# Nanobody substitutions against a Bacillales transferase

Target, a Bacillales transferase or one domain of it: MIYNFEGQKPDVHESVYLAPNTYIIGNVKLEADVSIWFNSVLRGDNDSIKIGTGTNVQEGTMIHVDEGYPVTIGQNVTIGHNCVIHGCTIEDGALIGMGAIILNGAQIKAGAVIAAGAVVGENKVIEGNMLAAGVPARTLKPVQEELQERILGGAEFYRKNALKFRRAGIL

Starting nanobody: DVQLVESGGGVVQPGGSLRLSCVASGYTSDGYSLGWYRQAPGKEREKVAHILSARLIRYADSAKGRFTISRDESKNTVYLQMNSLRPEDTAAYYCRALDFITYRRYWGQGTLVTVSS

Folding the sequences together gives this model.
């Protein structure tokens, strides 16, 4: 479901896959080949949400913003199931593990991996190509090159899978 | 299982060009990253390039600007165009498929590239 709110109309590229029971509200821009999976909510009422080409937002993920804290998500990012993405920046090729919570002002730099269930606190910066985990999240170690390739392979898998779901008429 | 067959290796003078080909068969899905690796005598095997899609390509620093990886999905073939070859490019070149659904890796037999006067 796509809703205008207070004069703000979502800008959804024609190639985007929106699974059933998804809600896209207000100031939201979805670039080419983005996929939004079942039961996800993107509410761009207090500021903007922008999601770059090829990113997948998996089932049950909640994306919201506060004034002065937009959400910007780069290209080929994977946002795992049941994440809370709130007022933060997530750069290209990052992986946000299922159940993670990313708070206002946090910056997840390119290729970083946030472990499942981690909580990235307000204004925390996770350096590029680093693995962070825990509550609160702490940087643990560099992401190995083969894992970086597998993560991008996962994003490509979701792009192809979205095409399969669209062709099956699951809209 | 995936089978990979490389071709196009040979002897070439410095500054020359070669095009390596790798024909894949036995795919059970379309979820593969294809790549080229090389192993010089006495050295560890190293990545040269990989391709997940036309938009998702990565090169090793030593290959940037001189080598181009490409993929023809209709022919199940991945190519490595190697230009401006140098003696340090001398190695056995291996094609690799990585199934990013099952995480299995598959290797070809290798093709030898020798860059010498």
């Amino acid at each position: 479901m796509i809703y205008n709110f207070e004069g703000q109309k979502p800008d959804v590229h024609e190639s985007v896959y929106l699974a059933p029971n998804t809600y896209i509200i207000g100031n939201v821009k979805l670039e080419a080949d983005v996929s939004i999976w079942f039961n996800s909510v993107l509410r761009g009422d207090n500021d903007s949400i922008k999601i770059g080409t090829g990113t997948n937002v998996q089932e049950g993920t909640m994306i919201h913003v506060d004034e002065g804290y937009p959400v910007t998500i780069g290209q080929n990012v994977t946002i795992g199931h049941n994440c809370v993405i709130h007022g933060c920046t997530i750069e290209d090729g990052a992986l946000i593990g299922m159940g993670a919570i990313i708070l206002n002002g946090a910056q997840i730099k390119a290729g970083a991996v946030i472990a499942a269930g981690a909580v990235v606190g307000e204004n925390k910066v996770i350096e590029g190509n680093m693995l962070a985990a825990g509550v609160p999240a702490r940087t643990l170690k560099p992401v190995q090159e083969e894992l970086q390739e597998r993560i991008l392979g996962g994003a490509e898998f979701y792009r192809k899978n979205a095409l399969k779901f669209r062709r099956a008429g699951i809209l | 299982d995936v089978q990979l067959v490389e071709s196009g290796g040979g002897v070439v003078q410095p500054g020359g060009s070669l095009r390596l080909s790798c024909v894949a068969s036995g795919y059970t899905s379309d979820g593969y990253s294809l790549g080229w690796y090389r192993q010089a005598p006495g050295k560890e095997r190293e990545k040269v390039a990989h391709i997940l899609s036309a938009r998702l390509i990565r090169y090793a620093d030593s290959a940037k600007g001189r080598f181009t990886i490409s993929r023809d999905e209709s022919k199940n073939t991945v190519y490595l165009q190697m230009n401006s070859l140098r003696p340090e490019d001398t190695a056995a070149y291996y094609c690799r498929a990585l199934d990013f659904i099952t995480y299995r890796r598959y290797w070809g037999q290798g093709t030898l590239v020798t860059v010498s006067s």

The site was largely helical, spanning target E145 to K160, with target loop residues D33 and N76 alongside. Its charged side chains lay among the nonpolar L152 and F157 and two glycines, G153 and G154.

All structures were predicted, and every verdict on binding came from computed assessment of their interfaces rather than from measurement. Numbering is sequential along each chain, not an antibody scheme, and residues are the binder's unless marked as the target's. Each design was compared with the parent sequence, the best so far, which changed only where stated.

## 1. S53Y and I101P

Together, S53Y and I101P were predicted to be highly damaging. S53 in CDR2 had grazed target E156, and I101 in CDR3 had packed against target F157. No reliable pose emerged; tyrosine's bulk or proline's backbone constraint could have been responsible.

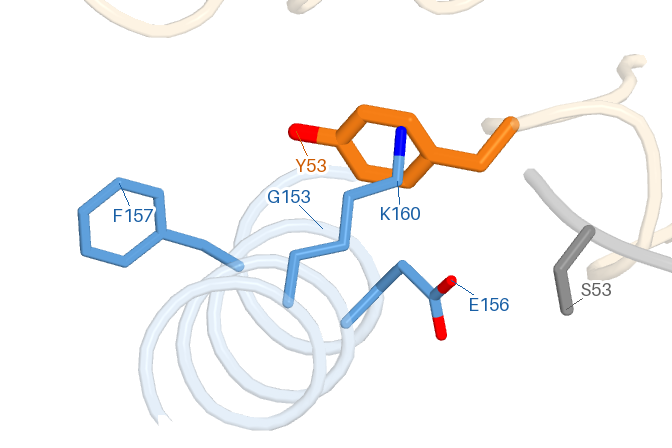
S53Y near target G153, E156, F157 and K160, with old side chains gray, new ones orange and target residues blue. In every panel, a dashed line is a polar contact in that particular model; the discussion ignores those that don't recur across predictions.

## 2. I101L and T102Q

The CDR3 pair I101L and T102Q was predicted to be tolerated, without clear gain. Position 101 left target F157, and 102 made no lasting contact either way. F100 lost target E156 while L98 gained target E146, perhaps an even trade.

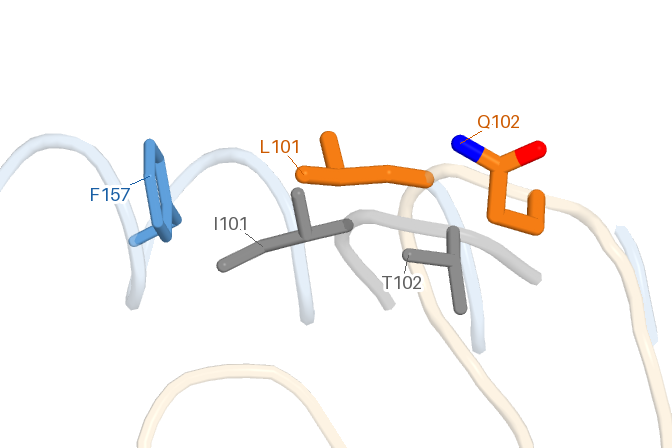
I101L and T102Q with target F157.

## 3. L98R

L98R sharply lowered predicted affinity. This CDR3 leucine had rested against target E149, and the arginine design could not be placed confidently. Despite the nearby acids, the position seemed to favor compact nonpolar packing over a long cation.

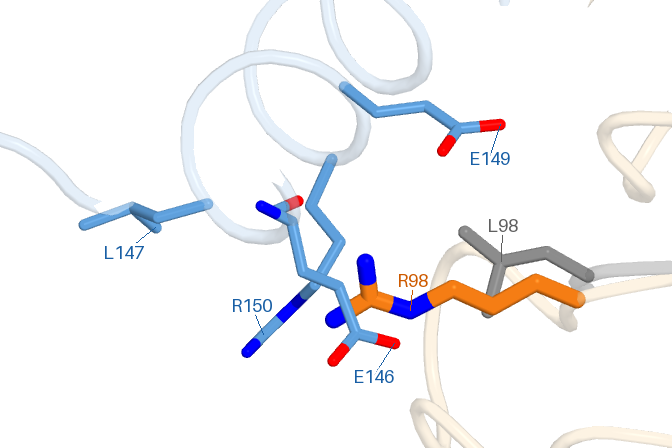
L98R, overlaid on the parent's pose, with target E146, L147, E149 and R150.

## 4. L52I and L56I

Predicted affinity was higher with L52I and L56I in CDR2. Position 52 extended its packing from target L152 to G153 and E156, position 56 settled against target N76 and L152, and S53 packed on target E156. Branching nearer the backbone may have fitted this surface better, though neither substitution was tested alone. This became the parent sequence.

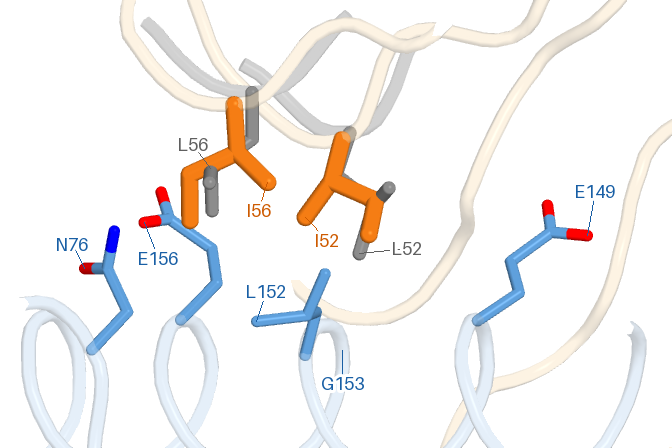
L52I and L56I with target N76, E149, L152, G153 and E156.

## 5. I56N and R96F

Combining I56N and R96F was predicted to be severely damaging. N56 kept target L152 but lost N76. In CDR3, phenylalanine could not replace R96's salt bridge to target E149, and S33 also lost its hydrogen bond to that glutamate. Leaving E149 with fewer polar partners was a plausible cost.

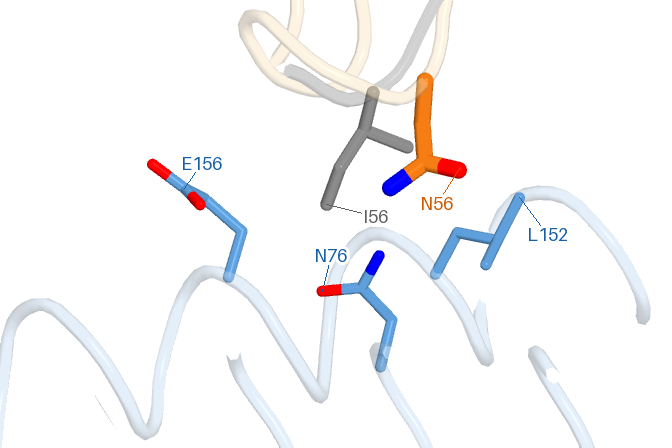
I56N with target N76, L152 and E156.

## 6. F100L and Y103F

With F100L and Y103F in CDR3, predicted affinity fell. Position 100 traded packing on target G153 and E156 for packing on E149 and a backbone hydrogen bond to R150. Position 103 stayed against target R150. A flat ring may have covered the exposed helix at glycine better than leucine did.

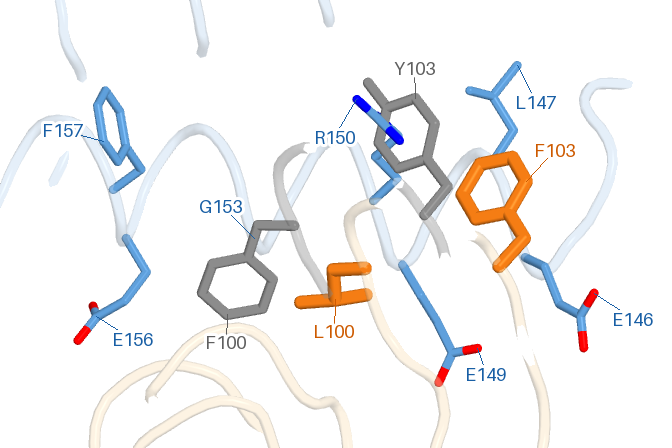
F100L and Y103F with target E146, L147, E149, R150, G153, E156 and F157.

## 7. S29N and S33Y

The CDR1 substitutions S29N and S33Y gave much lower predicted affinity. S29 had made a backbone hydrogen bond to target K160, while S33 had both packed against and hydrogen-bonded to target E149. No dependable pose remained, possibly because tyrosine overfilled the serine's space.

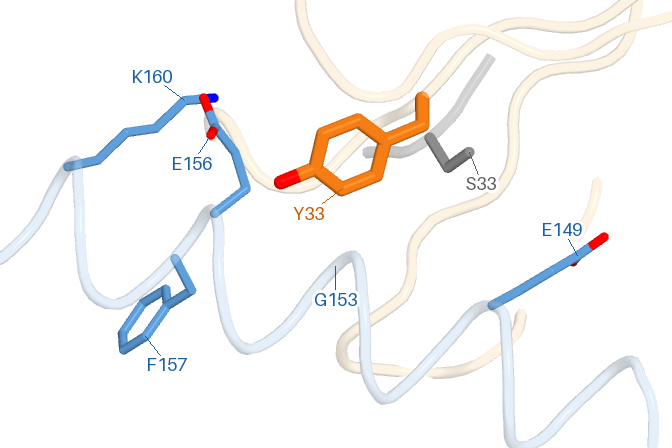
S33Y with target E149, G153, E156, F157 and K160.

## 8. R55Y and Y103F

R55Y with Y103F was predicted to be damaging. In CDR2, R55 had only brushed target T53, and tyrosine found no stable partner. F103 still packed on target R150. These small contact changes did not explain the decline.

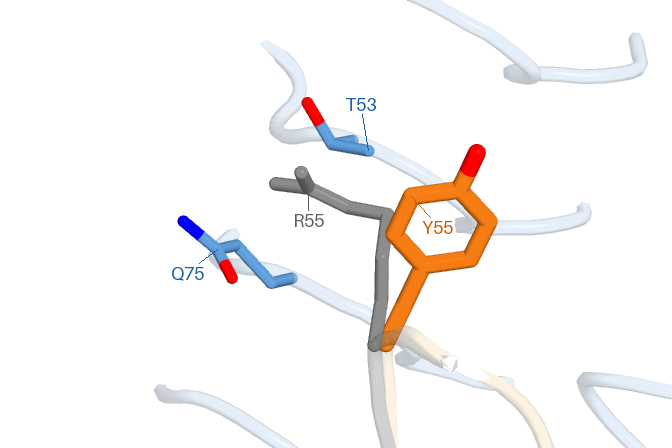
R55Y with target T53 and Q75.

## 9. L98K and F100I

Predicted affinity dropped steeply with L98K and F100I. Leucine had packed on target E149 and phenylalanine on target G153 and E156, but the new design had no trustworthy pose. The result echoed both the earlier cation at 98 and the earlier ring removal at 100, without separating them.

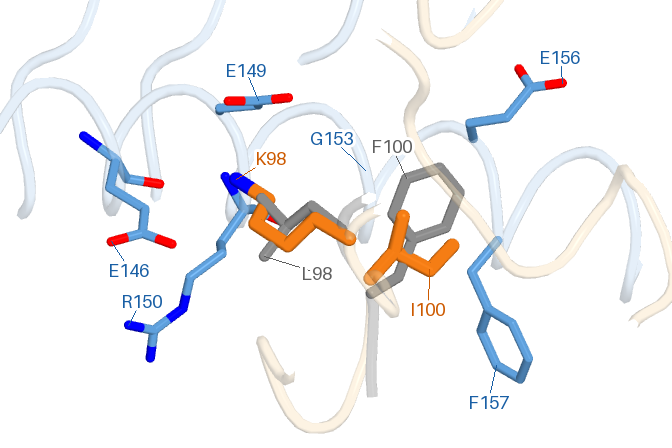
L98K and F100I, overlaid on the parent's pose, with target E146, E149, R150, G153, E156 and F157.

## 10. Y103G

Y103G was predicted to be advantageous. Tyrosine had packed on target R150, whereas glycine only skimmed target E146 and R150. L98 now packed against both, and D30 gained a salt bridge to target K160, although F100 lost target E156. Removing the ring may have let CDR3 seat more closely. This design became the parent sequence.

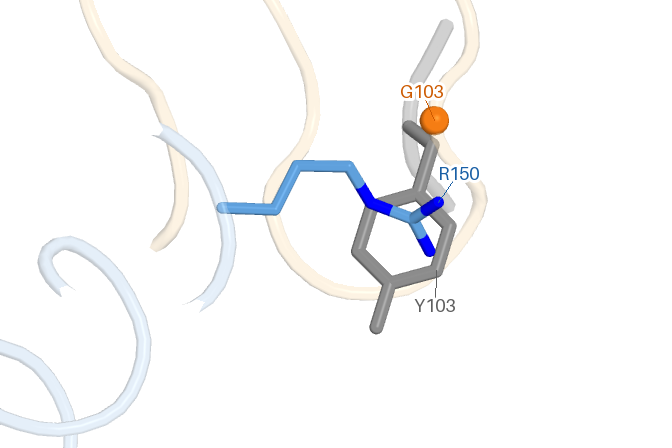
Y103G with target R150.

## 11. H50K and G103Q

H50K plus G103Q was predicted to be strongly damaging. H50 in CDR2 had packed on target E149, and G103 had lain near target E146 and R150. With no reliable pose, the cause was uncertain: lysine may have crowded the cations around target E149, or glutamine may have hindered CDR3.

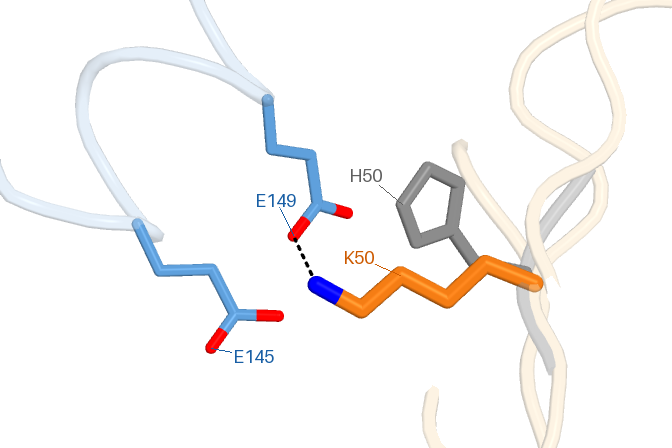
H50K with target E145 and E149.

## 12. F100D and G103E

Predicted affinity was far lower for F100D with G103E. F100 had covered target G153 and made a backbone hydrogen bond to target R150, which G103 lightly touched. The design had no convincing pose. Two new carboxylates may have been repelled by the helix's glutamates, and the ring's packing was also gone.

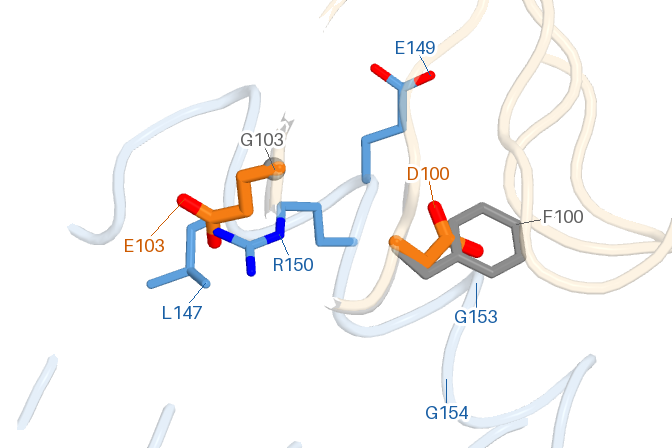
F100D and G103E, overlaid on the parent's pose, with target L147, E149, R150, G153 and G154.

## 13. L98R and G103D

Pairing L98R with G103D was predicted to be very damaging. Where leucine had packed on target E146, E149 and R150, arginine formed a salt bridge to E149 and a hydrogen bond to E146's backbone. D103 packed on target R150, but the backbones of F100 and I101 lost their hydrogen bonds to it. The new polar contacts apparently could not compensate.

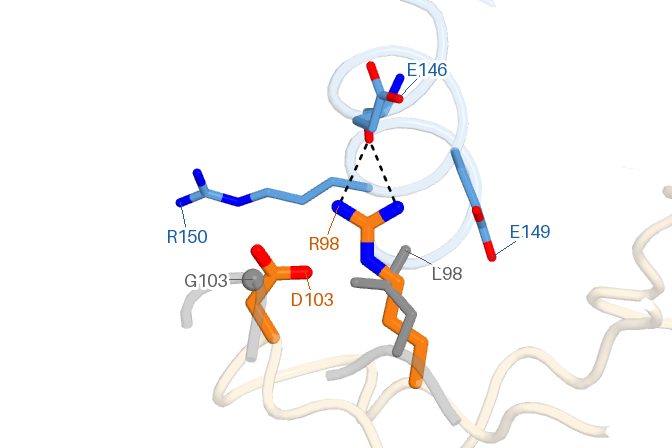
L98R and G103D with target E146, E149 and R150.

## 14. G31D

G31D in CDR1 left predicted affinity essentially unchanged. Glycine had no persistent contact, and aspartate merely grazed target F157. Neighboring D30 gained contacts with target K160 but lost its salt bridge to target K164, suggesting a peripheral rearrangement with little net benefit. The substitution was not kept.

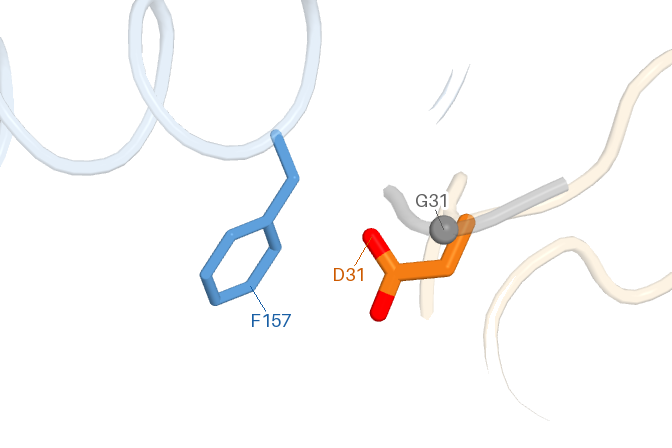
G31D with target F157.

## 15. S33K and R96H

A large fall in predicted affinity followed S33K and R96H. The original residues had held target E149 by a hydrogen bond and a salt bridge, and no credible pose survived their replacement. Lysine at 33 seemingly could not stand in for arginine at 96, where histidine would be shorter and mostly neutral.

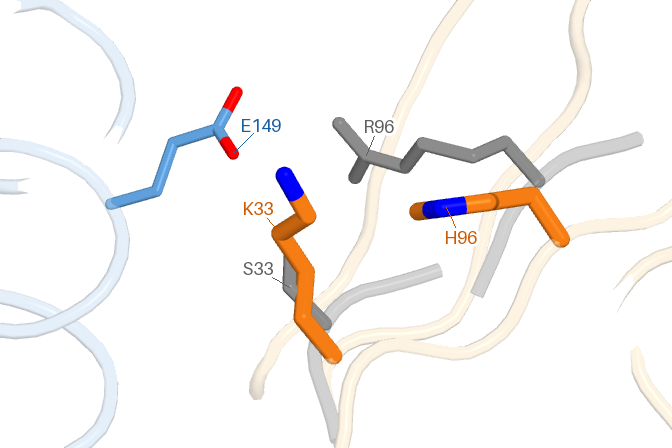
S33K and R96H with target E149.

## 16. S53F

On its own, S53F was predicted to be highly damaging. Serine had packed on target E156, and phenylalanine reached target K160 as well. However, salt bridges from framework E73 to target K160 and from D30 to target K164 disappeared. The ring probably disturbed this charged edge, consistent with the earlier design containing S53Y.

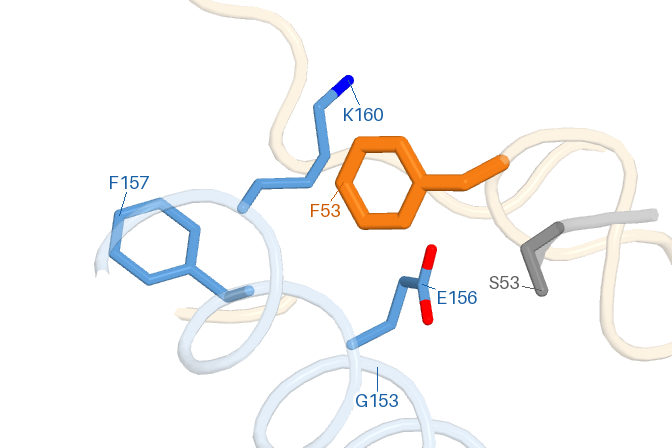
S53F with target G153, E156, F157 and K160.

## 17. D30Q and I101L

D30Q together with I101L raised predicted affinity. In CDR1, position 30 exchanged salt bridges to target K160 and K164 for packing on target F157, while L101 preserved the backbone hydrogen bond to target R150. A neutral side chain may have suited the aromatic surface, but D30Q was never tested alone. Both substitutions entered the parent sequence.

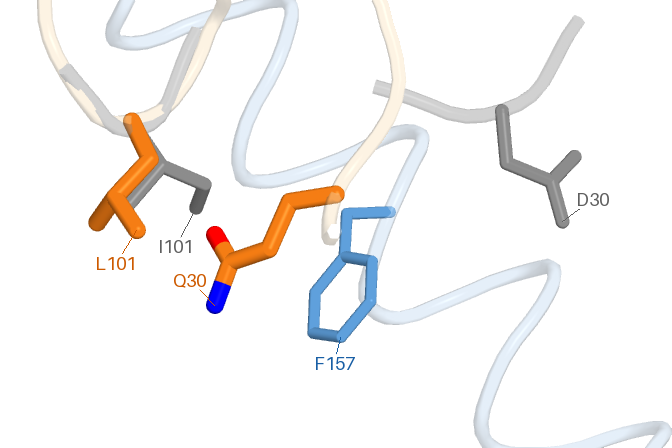
D30Q and I101L with target F157, the earlier binder overlaid on this design's pose.

## 18. I52S and F100Y

I52S and F100Y gave markedly lower predicted affinity. I52 had spanned target E149, L152, G153 and E156, and F100 had also packed on G153. No pose could be assigned with confidence. Serine would remove much nonpolar surface, although tyrosine's added hydroxyl might also have interfered.

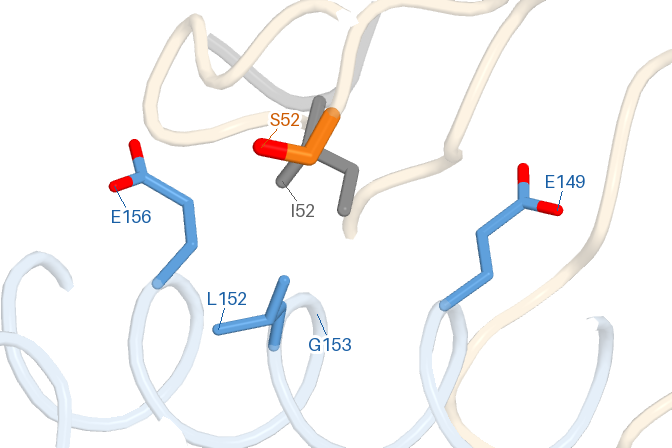
I52S, overlaid on the parent's pose, with target E149, L152, G153 and E156.

## What the predictions favored

Design 17 was best overall, carrying D30Q, L52I, L56I, I101L and Y103G. Its modelled interface was confident, and its predicted affinity was far above the start's.

Final sequence: DVQLVESGGGVVQPGGSLRLSCVASGYTSQGYSLGWYRQAPGKEREKVAHIISARIIRYADSAKGRFTISRDESKNTVYLQMNSLRPEDTAAYYCRALDFLTGRRYWGQGTLVTVSS

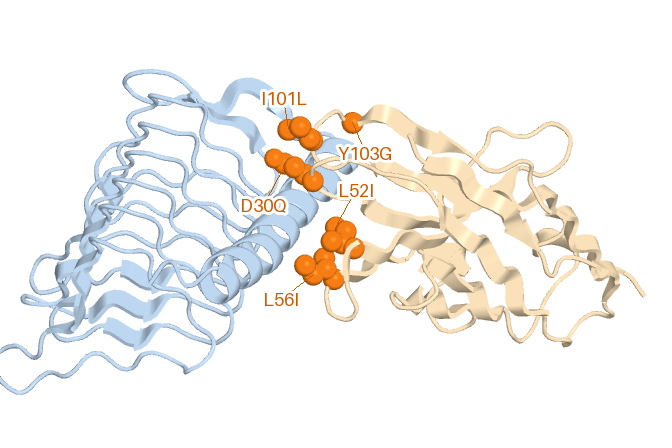
The final complex, with the target pale blue, the binder pale orange and side chains differing from the start as orange spheres.

The predictions favored surrounding target E149 with a small hydrogen-bonding S33, a packing H50 and the cations K47 and R96. Further salt bridges joined K47 and R58 to target E145, R105 to target E146, R55 to target D33 and E73 to target K160, though most were never varied.

Nonpolar packing complemented these charges: isoleucines at 52 and 56 on target L152, phenylalanine at 100 over target G153, and leucine at 98 across target E146, E149 and R150. Glycine at 103 was preferred to tyrosine, with the backbone at 100 and 101 hydrogen-bonding to target R150. Neutral Q30 lay against target F157.

The clearest things to avoid were arginine at 98 and a bulky ring at 53. Paired substitutions also argued, less directly, against enlarging 33, replacing R96 or F100, shrinking 52, and putting acids at 100 or 103.